An aspartate in a loop near the N-terminus marked the site studied here, on the phosphatase-like domain of a beta-lactamase hydrolase-like protein from Betaproteobacteria. The binder was a nanobody. All structures and binding outcomes below were computed rather than measured. Residues are numbered sequentially along each chain, not by an antibody scheme.

Target sequence: MSQFKPVEDHVFIGPQPSPDDLENARQLGIKTVIDFRLPCETASPNETLVKRFGLDYIPIPVDKALPLERQIDDLDSAMQNKQGPFLLHCATGARAALLLALSRARQNGWTVEQTFAQAQTMGFDLRASPAFSSFVNQVISANTRPADKLIAPEGT

Starting nanobody: QVQLQESGGGLVQAGGSLRLSCAASGSDGIIRLMGWYRQAPGKQRELVAHSFKGGGTNYADSVKGRFTISRDNAKNTVYLQMNSLKPEDTAVYYCNAYLTDPGGEWEQYWGQGTQVTVSS

This is the structural model for those sequences.
Amino acid sequence: MSQFKPVEDHVFIGPQPSPDDLENARQLGIKTVIDFRLPCETASPNETLVKRFGLDYIPIPVDKALPLERQIDDLDSAMQNKQGPFLLHCATGARAALLLALSRARQNGWTVEQTFAQAQTMGFDLRASPAFSSFVNQVISANTRPADKLIAPEGT
Amino acid sequence: QVQLQESGGGLVQAGGSLRLSCAASGSDGIIRLMGWYRQAPGKQRELVAHSFKGGGTNYADSVKGRFTISRDNAKNTVYLQMNSLKPEDTAVYYCNAYLTDPGGEWEQYWGQGTQVTVSS
Repeated sequence: MSQFKPVEDHVFIGPQPSPDDLENARQLGIKTVIDFRLPCETASPNETLVKRFGLDYIPIPVDKALPLERQIDDLDSAMQNKQGPFLLHCATGARAALLLALSRARQNGWTVEQTFAQAQTMGFDLRASPAFSSFVNQVISANTRPADKLIAPEGT
Repeated sequence: QVQLQESGGGLVQAGGSLRLSCAASGSDGIIRLMGWYRQAPGKQRELVAHSFKGGGTNYADSVKGRFTISRDNAKNTVYLQMNSLKPEDTAVYYCNAYLTDPGGEWEQYWGQGTQVTVSS
């Protein structure tokens, strides 16, 4: 079974990697690991382990009960400023899929339904989490409001 | 059920060229990533190049500028054009593919390998 899913060009999603998984990531040509776990979710510093395999490490801690829109911005910035390919991970991969799908939803103007469908192609059912479902609705509603982006609904 | 068939390996003198191809058959899913790895005797298998479904590519530093990967998504086929070959390029070259089947399962497949030998 594959441990990492290539969900878009230069981007892989997976669960918490073992040392063997990190060696596989190195062999796949991954350059940067983005870790969405909270610090309390690990018994030892993940950064030290990842860097031992010659990979860059970026923590973007996400509380599953309270994801924040700024964390999507942090993901976008990390992927712009660091060299790919990227491994995005948390414990299961679900927080990684949430933030990546919302990043692309904001960029492409996806609806809520399109955002859930895209996450499903990554292997994650975001509807199964009330916190994630609420967060998706919140982010998409803010992104589609006409006041900041559109001139046309007011007659232009 | 998915099979990867490599072709195009062989013996060539240093400075020469070879073109590898790899066709995936039996797929009932989306092939998101195809690429080439190589393994020289006594060494670990290493990435040569990837081609993503969306057109992105990635190359090992040791082959940049000499090798070009390309992909025909309609034929589920990937090609590796290897120019300016060096004896250090001698290895078994393996095709690799990652795909999602219609049920959402995620699988990685490997070819049997094709030998490339570059004589000095």

In the starting design, that aspartate, target Asp9, was hydrogen-bonded to the backbone of binder Gly54, Gly55 and Gly56 in CDR2. Binder residues from CDR1 and CDR3 gathered around target Pro6. Each mutant was made from the running best and compared with it.

F52Y added a hydroxyl to a CDR2 ring that lay against target Asp9, His10 and Phe12. Against the target, this mutant was predicted to perform better than the starting design, and it became the running best. Tyr52 kept the same neighbours, and the backbone of binder Thr57 gained a hydrogen bond to His10. The more polar ring may have suited this partly polar patch.

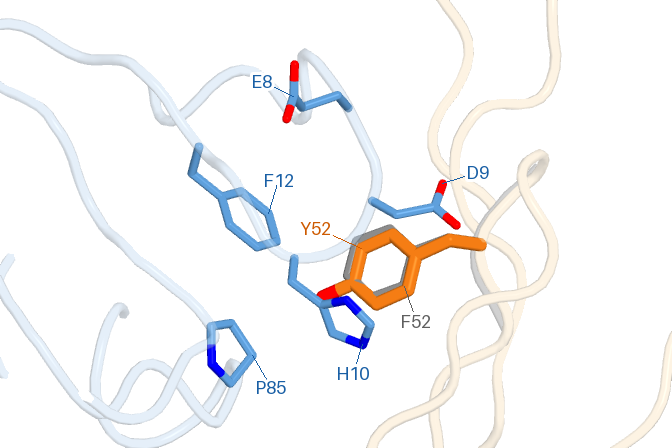
F52Y beside target Asp9, His10 and Phe12, with the old side chain in gray, the new one in orange and target residues in blue. Here and below, any dashes link polar atoms that lie close in one sampled model; a bond that most other predictions lack is treated as absent in the text.

Q108E placed a negative charge on a CDR3 residue with no persistent target contact. Predicted affinity turned out essentially unchanged, and the mutation was not kept. Glu108 only grazed target Met1, while binder Leu33 gained contact with target Pro6. The position was probably too peripheral for its charge to matter.

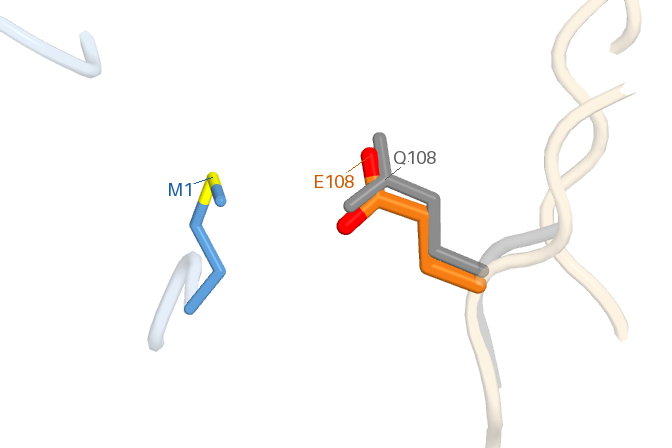
Q108E near target Met1.

G55E/G104L gave side chains to two glycines: Gly55, whose backbone bonded to target Asp9, and CDR3 Gly104, which brushed target Lys5, Gln120, Thr121 and Gly123. The modelled interaction suffered, and the mutant was dropped. Glu55 retained the backbone bond, but Leu104 had no lasting contact. Repulsion between Glu55 and Asp9, or a less pliable CDR3, could each have been responsible.

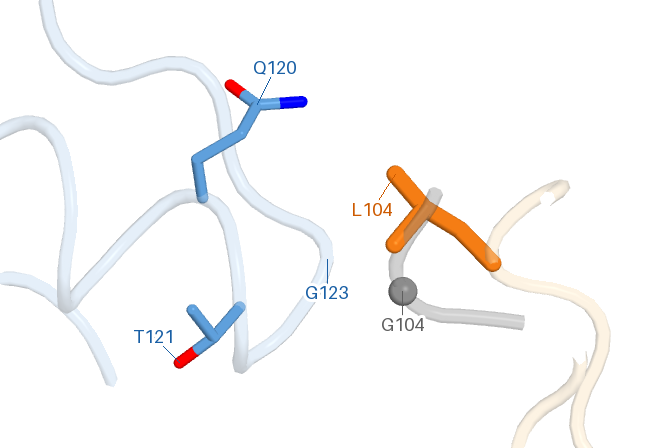
G104L with target Gln120, Thr121 and Gly123.

H50Y/Y52N/T57L altered CDR2 at His50, which rested on target Leu28, at Tyr52 on the Asp9–His10–Phe12 patch, and at Thr57, whose backbone bonded to His10. In this binder, the combination sharply reduced predicted binding and was discarded. No reliable bound arrangement emerged. Loss of the ring at position 52 was a plausible cause, though the mutations could not be separated here.

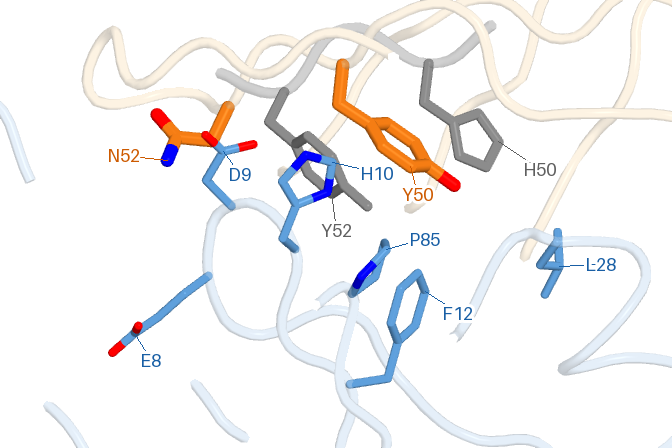
Y52N and H50Y with target Asp9, His10, Phe12 and Leu28.

H50M exchanged the imidazole touching target Leu28 for a flexible, nonpolar chain. Built from the running best, this mutant was predicted to be much the weaker binder and was set aside. It could not be placed on the target with confidence. Although methionine ordinarily pairs well with leucine, the compact shape or polarity of histidine apparently mattered more.

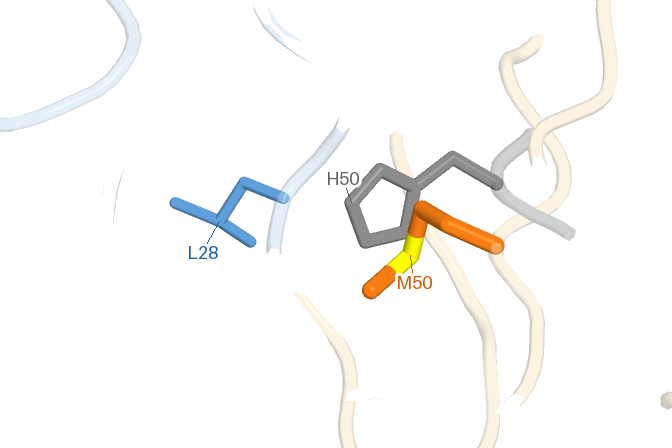
H50M next to target Leu28.

W106Y shrank the CDR3 aromatic that lay along target Lys5. The mutation was predicted to be unfavorable for binding and was not retained. Tyr106 still touched Lys5, so no lost partner explained the decline. The broader indole may have covered this surface more fully.

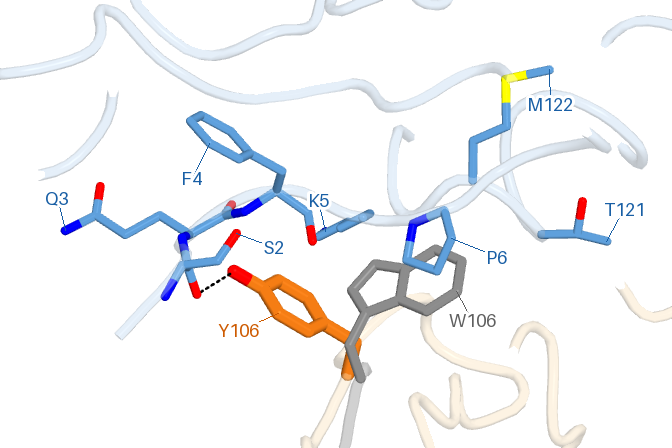
W106Y among target Lys5, Pro6, Thr121 and Met122.

G56Q/Y98L replaced a glycine bonded through its backbone to target Asp9, along with a CDR3 tyrosine that contacted target Pro6 and Leu28. The mutant was predicted to perform far worse than the running best, which stayed in place. Its position on the target was uncertain. A side chain may have distorted the CDR2 turn, or leucine may have been a poor substitute for a ring against proline.

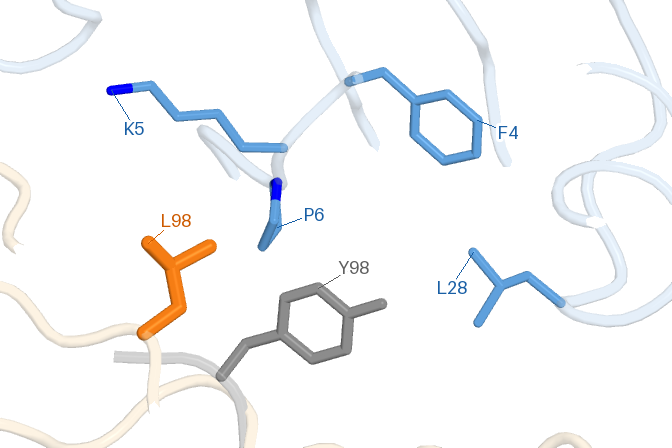
Y98L with target Phe4, Lys5, Pro6 and Leu28.

Y52N, now tested alone, put a small amide in place of the ring on target Asp9, His10 and Phe12. Computed affinity turned out far lower, and Tyr52 was kept. No dependable complex was obtained. This mutation was therefore enough to account for the earlier H50Y/Y52N/T57L result. Since both phenylalanine and tyrosine had supported the interface, the patch seemed to need aromatic bulk, which polarity could not replace.

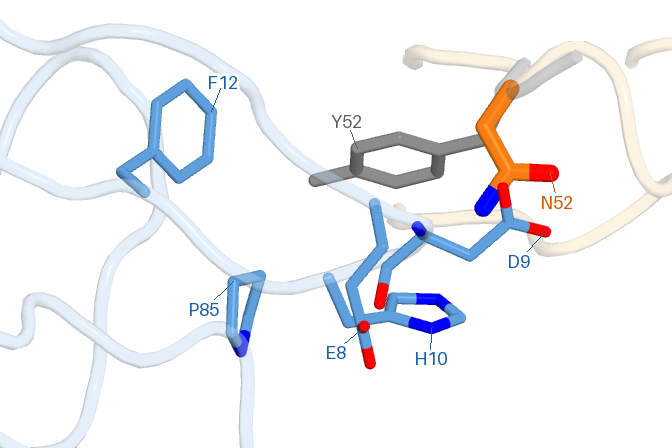
Y52N laid onto the earlier design's pose, beside target Asp9, His10 and Phe12.

L33I/K53P/G56A changed CDR1 Leu33, which sat against target Phe12, Lys53, which only skimmed target Asp9, and Gly56, whose backbone bonded to that aspartate. The predicted interaction suffered heavily, and none of the mutations was carried forward. The binder had no well-defined placement. Proline and alanine both restrict the backbone and may have disrupted the turn around Asp9, although the different branching of isoleucine could also have contributed.

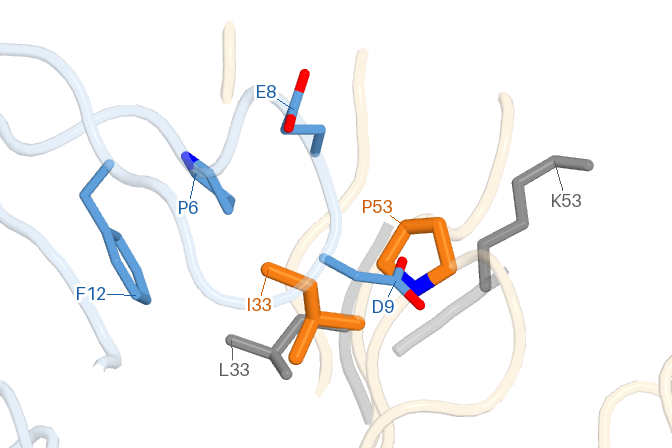
L33I and K53P laid onto the earlier design's pose, with target Pro6, Asp9 and Phe12.

W106D substituted a short acid for the indole lying along target Lys5. In this binder, it reduced predicted binding and was rejected. Asp106 stayed against Lys5 and formed a salt bridge with it, and binder Leu33 picked up target Pro6. An exposed ion pair often yields little because both charges must shed water. Together with W106Y, the result suggested that this position depended on the large surface of tryptophan.

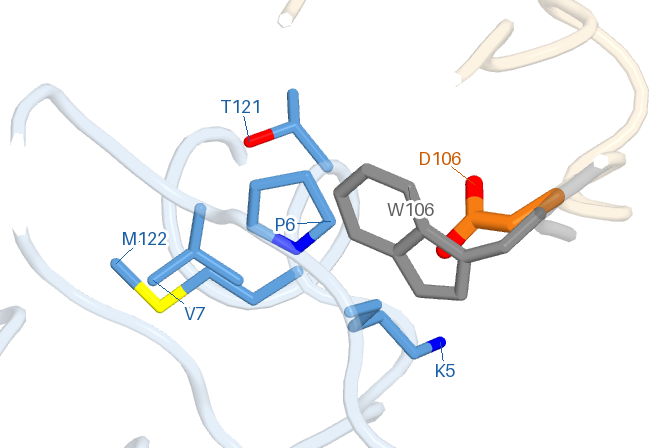
W106D with target Lys5, Pro6, Val7, Thr121 and Met122.

R32N/P102A shortened CDR1 Arg32, which contacted target Pro6 and Val7 and bonded to the Val7 backbone, and removed a CDR3 proline with no regular target contact. This mutant was predicted to be the stronger binder and became the running best. Asn32 touched only Pro6, and Ala102 stayed off the interface. The nanobody shifted, however, and its Tyr37, His50 and Tyr98 gained hydrogen bonds to the backbones of target Gln27, Leu28 and Phe4, respectively. Either the shorter side chain or a freer CDR3 may have allowed this reseating.

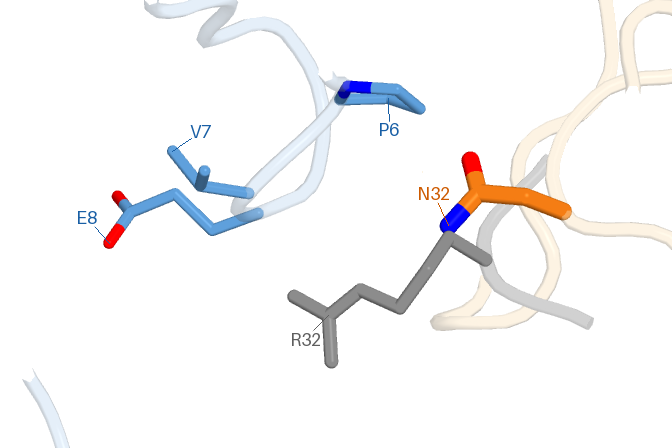
R32N with target Pro6, Val7 and Glu8.

Y52F/G56N restored the original phenylalanine against target Asp9, His10 and Phe12, and replaced Gly56, part of the backbone grip on Asp9. The pair was predicted to be strongly unfavorable for binding and was not adopted. No trustworthy binding mode was found. Phe52 had been tolerated in the starting design, and every mutant lacking Gly56 had fared similarly, so G56N was the likelier cause, though it was never tested alone.

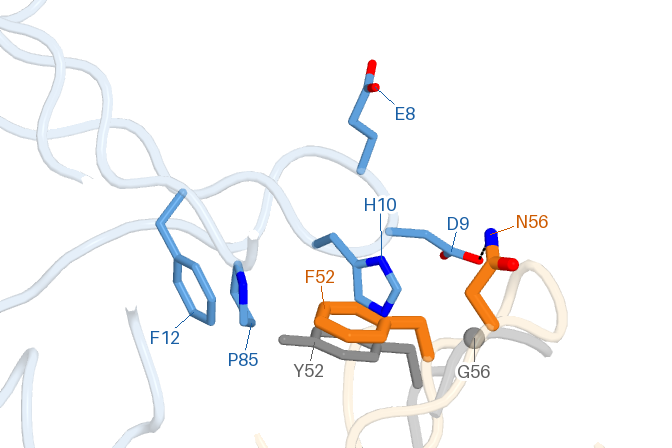
Y52F and G56N with target Asp9, His10, Phe12 and Pro85.

N58P/E107G removed the CDR2 asparagine resting on target Pro85 and the CDR3 glutamate resting on target Met1. Against the target, the mutant was predicted to perform much worse than the running best and was abandoned. The complex was too uncertain for contacts to be assigned. Proline, which lacks a backbone NH, may have deformed the end of CDR2, while glycine may have loosened CDR3.

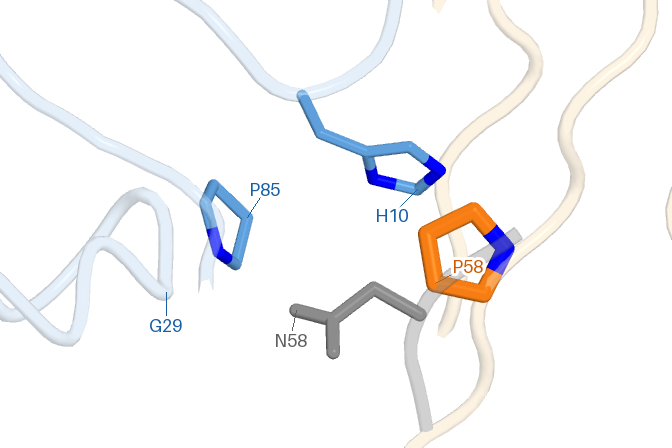
N58P with target His10, Gly29 and Pro85.

I30T/Y98F/E105I changed CDR1 Ile30, which had no stable target contact, and CDR3 Glu105, which grazed target Gln3. It also took the hydroxyl from Tyr98, which bonded to the target Phe4 backbone and contacted Pro6, Phe12 and Leu28. Predicted affinity turned out higher, and the mutant became the running best. The binder shifted again, leaving Phe98 on Pro6 alone and Thr30 and Ile105 without steady partners. Binder Leu33 reached Pro6, framework Leu47 met Leu28, and the Gly103 backbone bonded to target Gln120. Binder Asn32 left Pro6, and Tyr37 and His50 lost their recently gained hydrogen bonds. The new nonpolar packing and CDR3 contact may have outweighed these losses, but no single mutation could be credited.

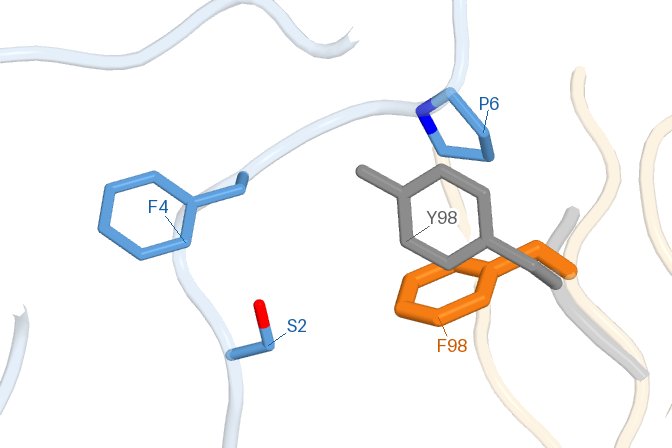
Y98F with target Ser2, Phe4 and Pro6, the old binder laid onto the new pose.

K53L/Q108E altered two residues with only glancing contacts, Lys53 at target Asp9 and Gln108 at target Met1 and Ser2. The modelled interaction suffered severely, and the running best was retained. No credible placement on the target remained. Q108E had been neutral in an earlier background, which pointed tentatively to K53L. A positive charge near Asp9 may have mattered more than its light contact implied.

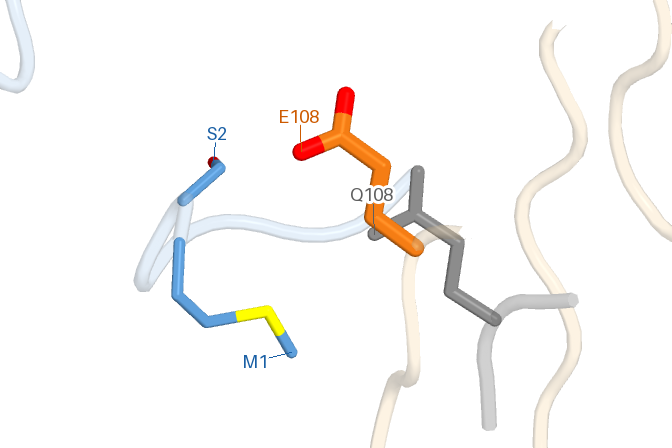
Q108E near target Met1 and Ser2.

The best design overall carried I30T/R32N/F52Y/Y98F/P102A/E105I. It was predicted to bind far better than the starting nanobody, with a confidently modelled interface.

Final nanobody: QVQLQESGGGLVQAGGSLRLSCAASGSDGTINLMGWYRQAPGKQRELVAHSYKGGGTNYADSVKGRFTISRDNAKNTVYLQMNSLKPEDTAVYYCNAFLTDAGGIWEQYWGQGTQVTVSS

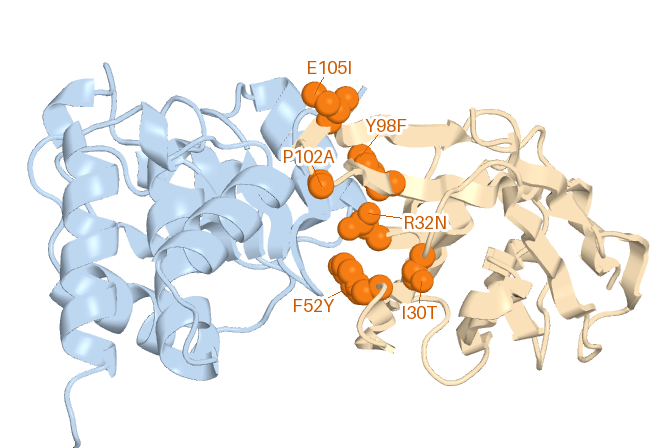
The final complex, with the target in pale blue, the binder in pale orange and side chains that differ from the start as orange spheres.

The predictions favored a binder that held target Asp9 with the backbone of Gly54–Gly56 and covered Asp9 and His10 with an aromatic ring at position 52, preferably tyrosine. Alongside, the Thr57 backbone bonded to target His10, and Asn58 rested on target Pro85. The nonpolar part of the site was met by binder Leu33 on Pro6 and Phe12, by Phe98 on Pro6, and by Leu47 and His50 on Leu28. In CDR3, tryptophan was preferred at position 106, where it finally spanned target Lys5, Pro6, Val7 and Met122 and bonded to the backbones of Thr121 and Met122. The backbones of binder Gly103 and Gly104 engaged target Gln120.

The predictions argued against asparagine at binder position 52, methionine at 50 and smaller residues at 106, even one that formed a salt bridge. On the weaker evidence of combined mutations, they also favored keeping Lys53 and the glycines at 55, 56 and 104, and keeping proline out of CDR2.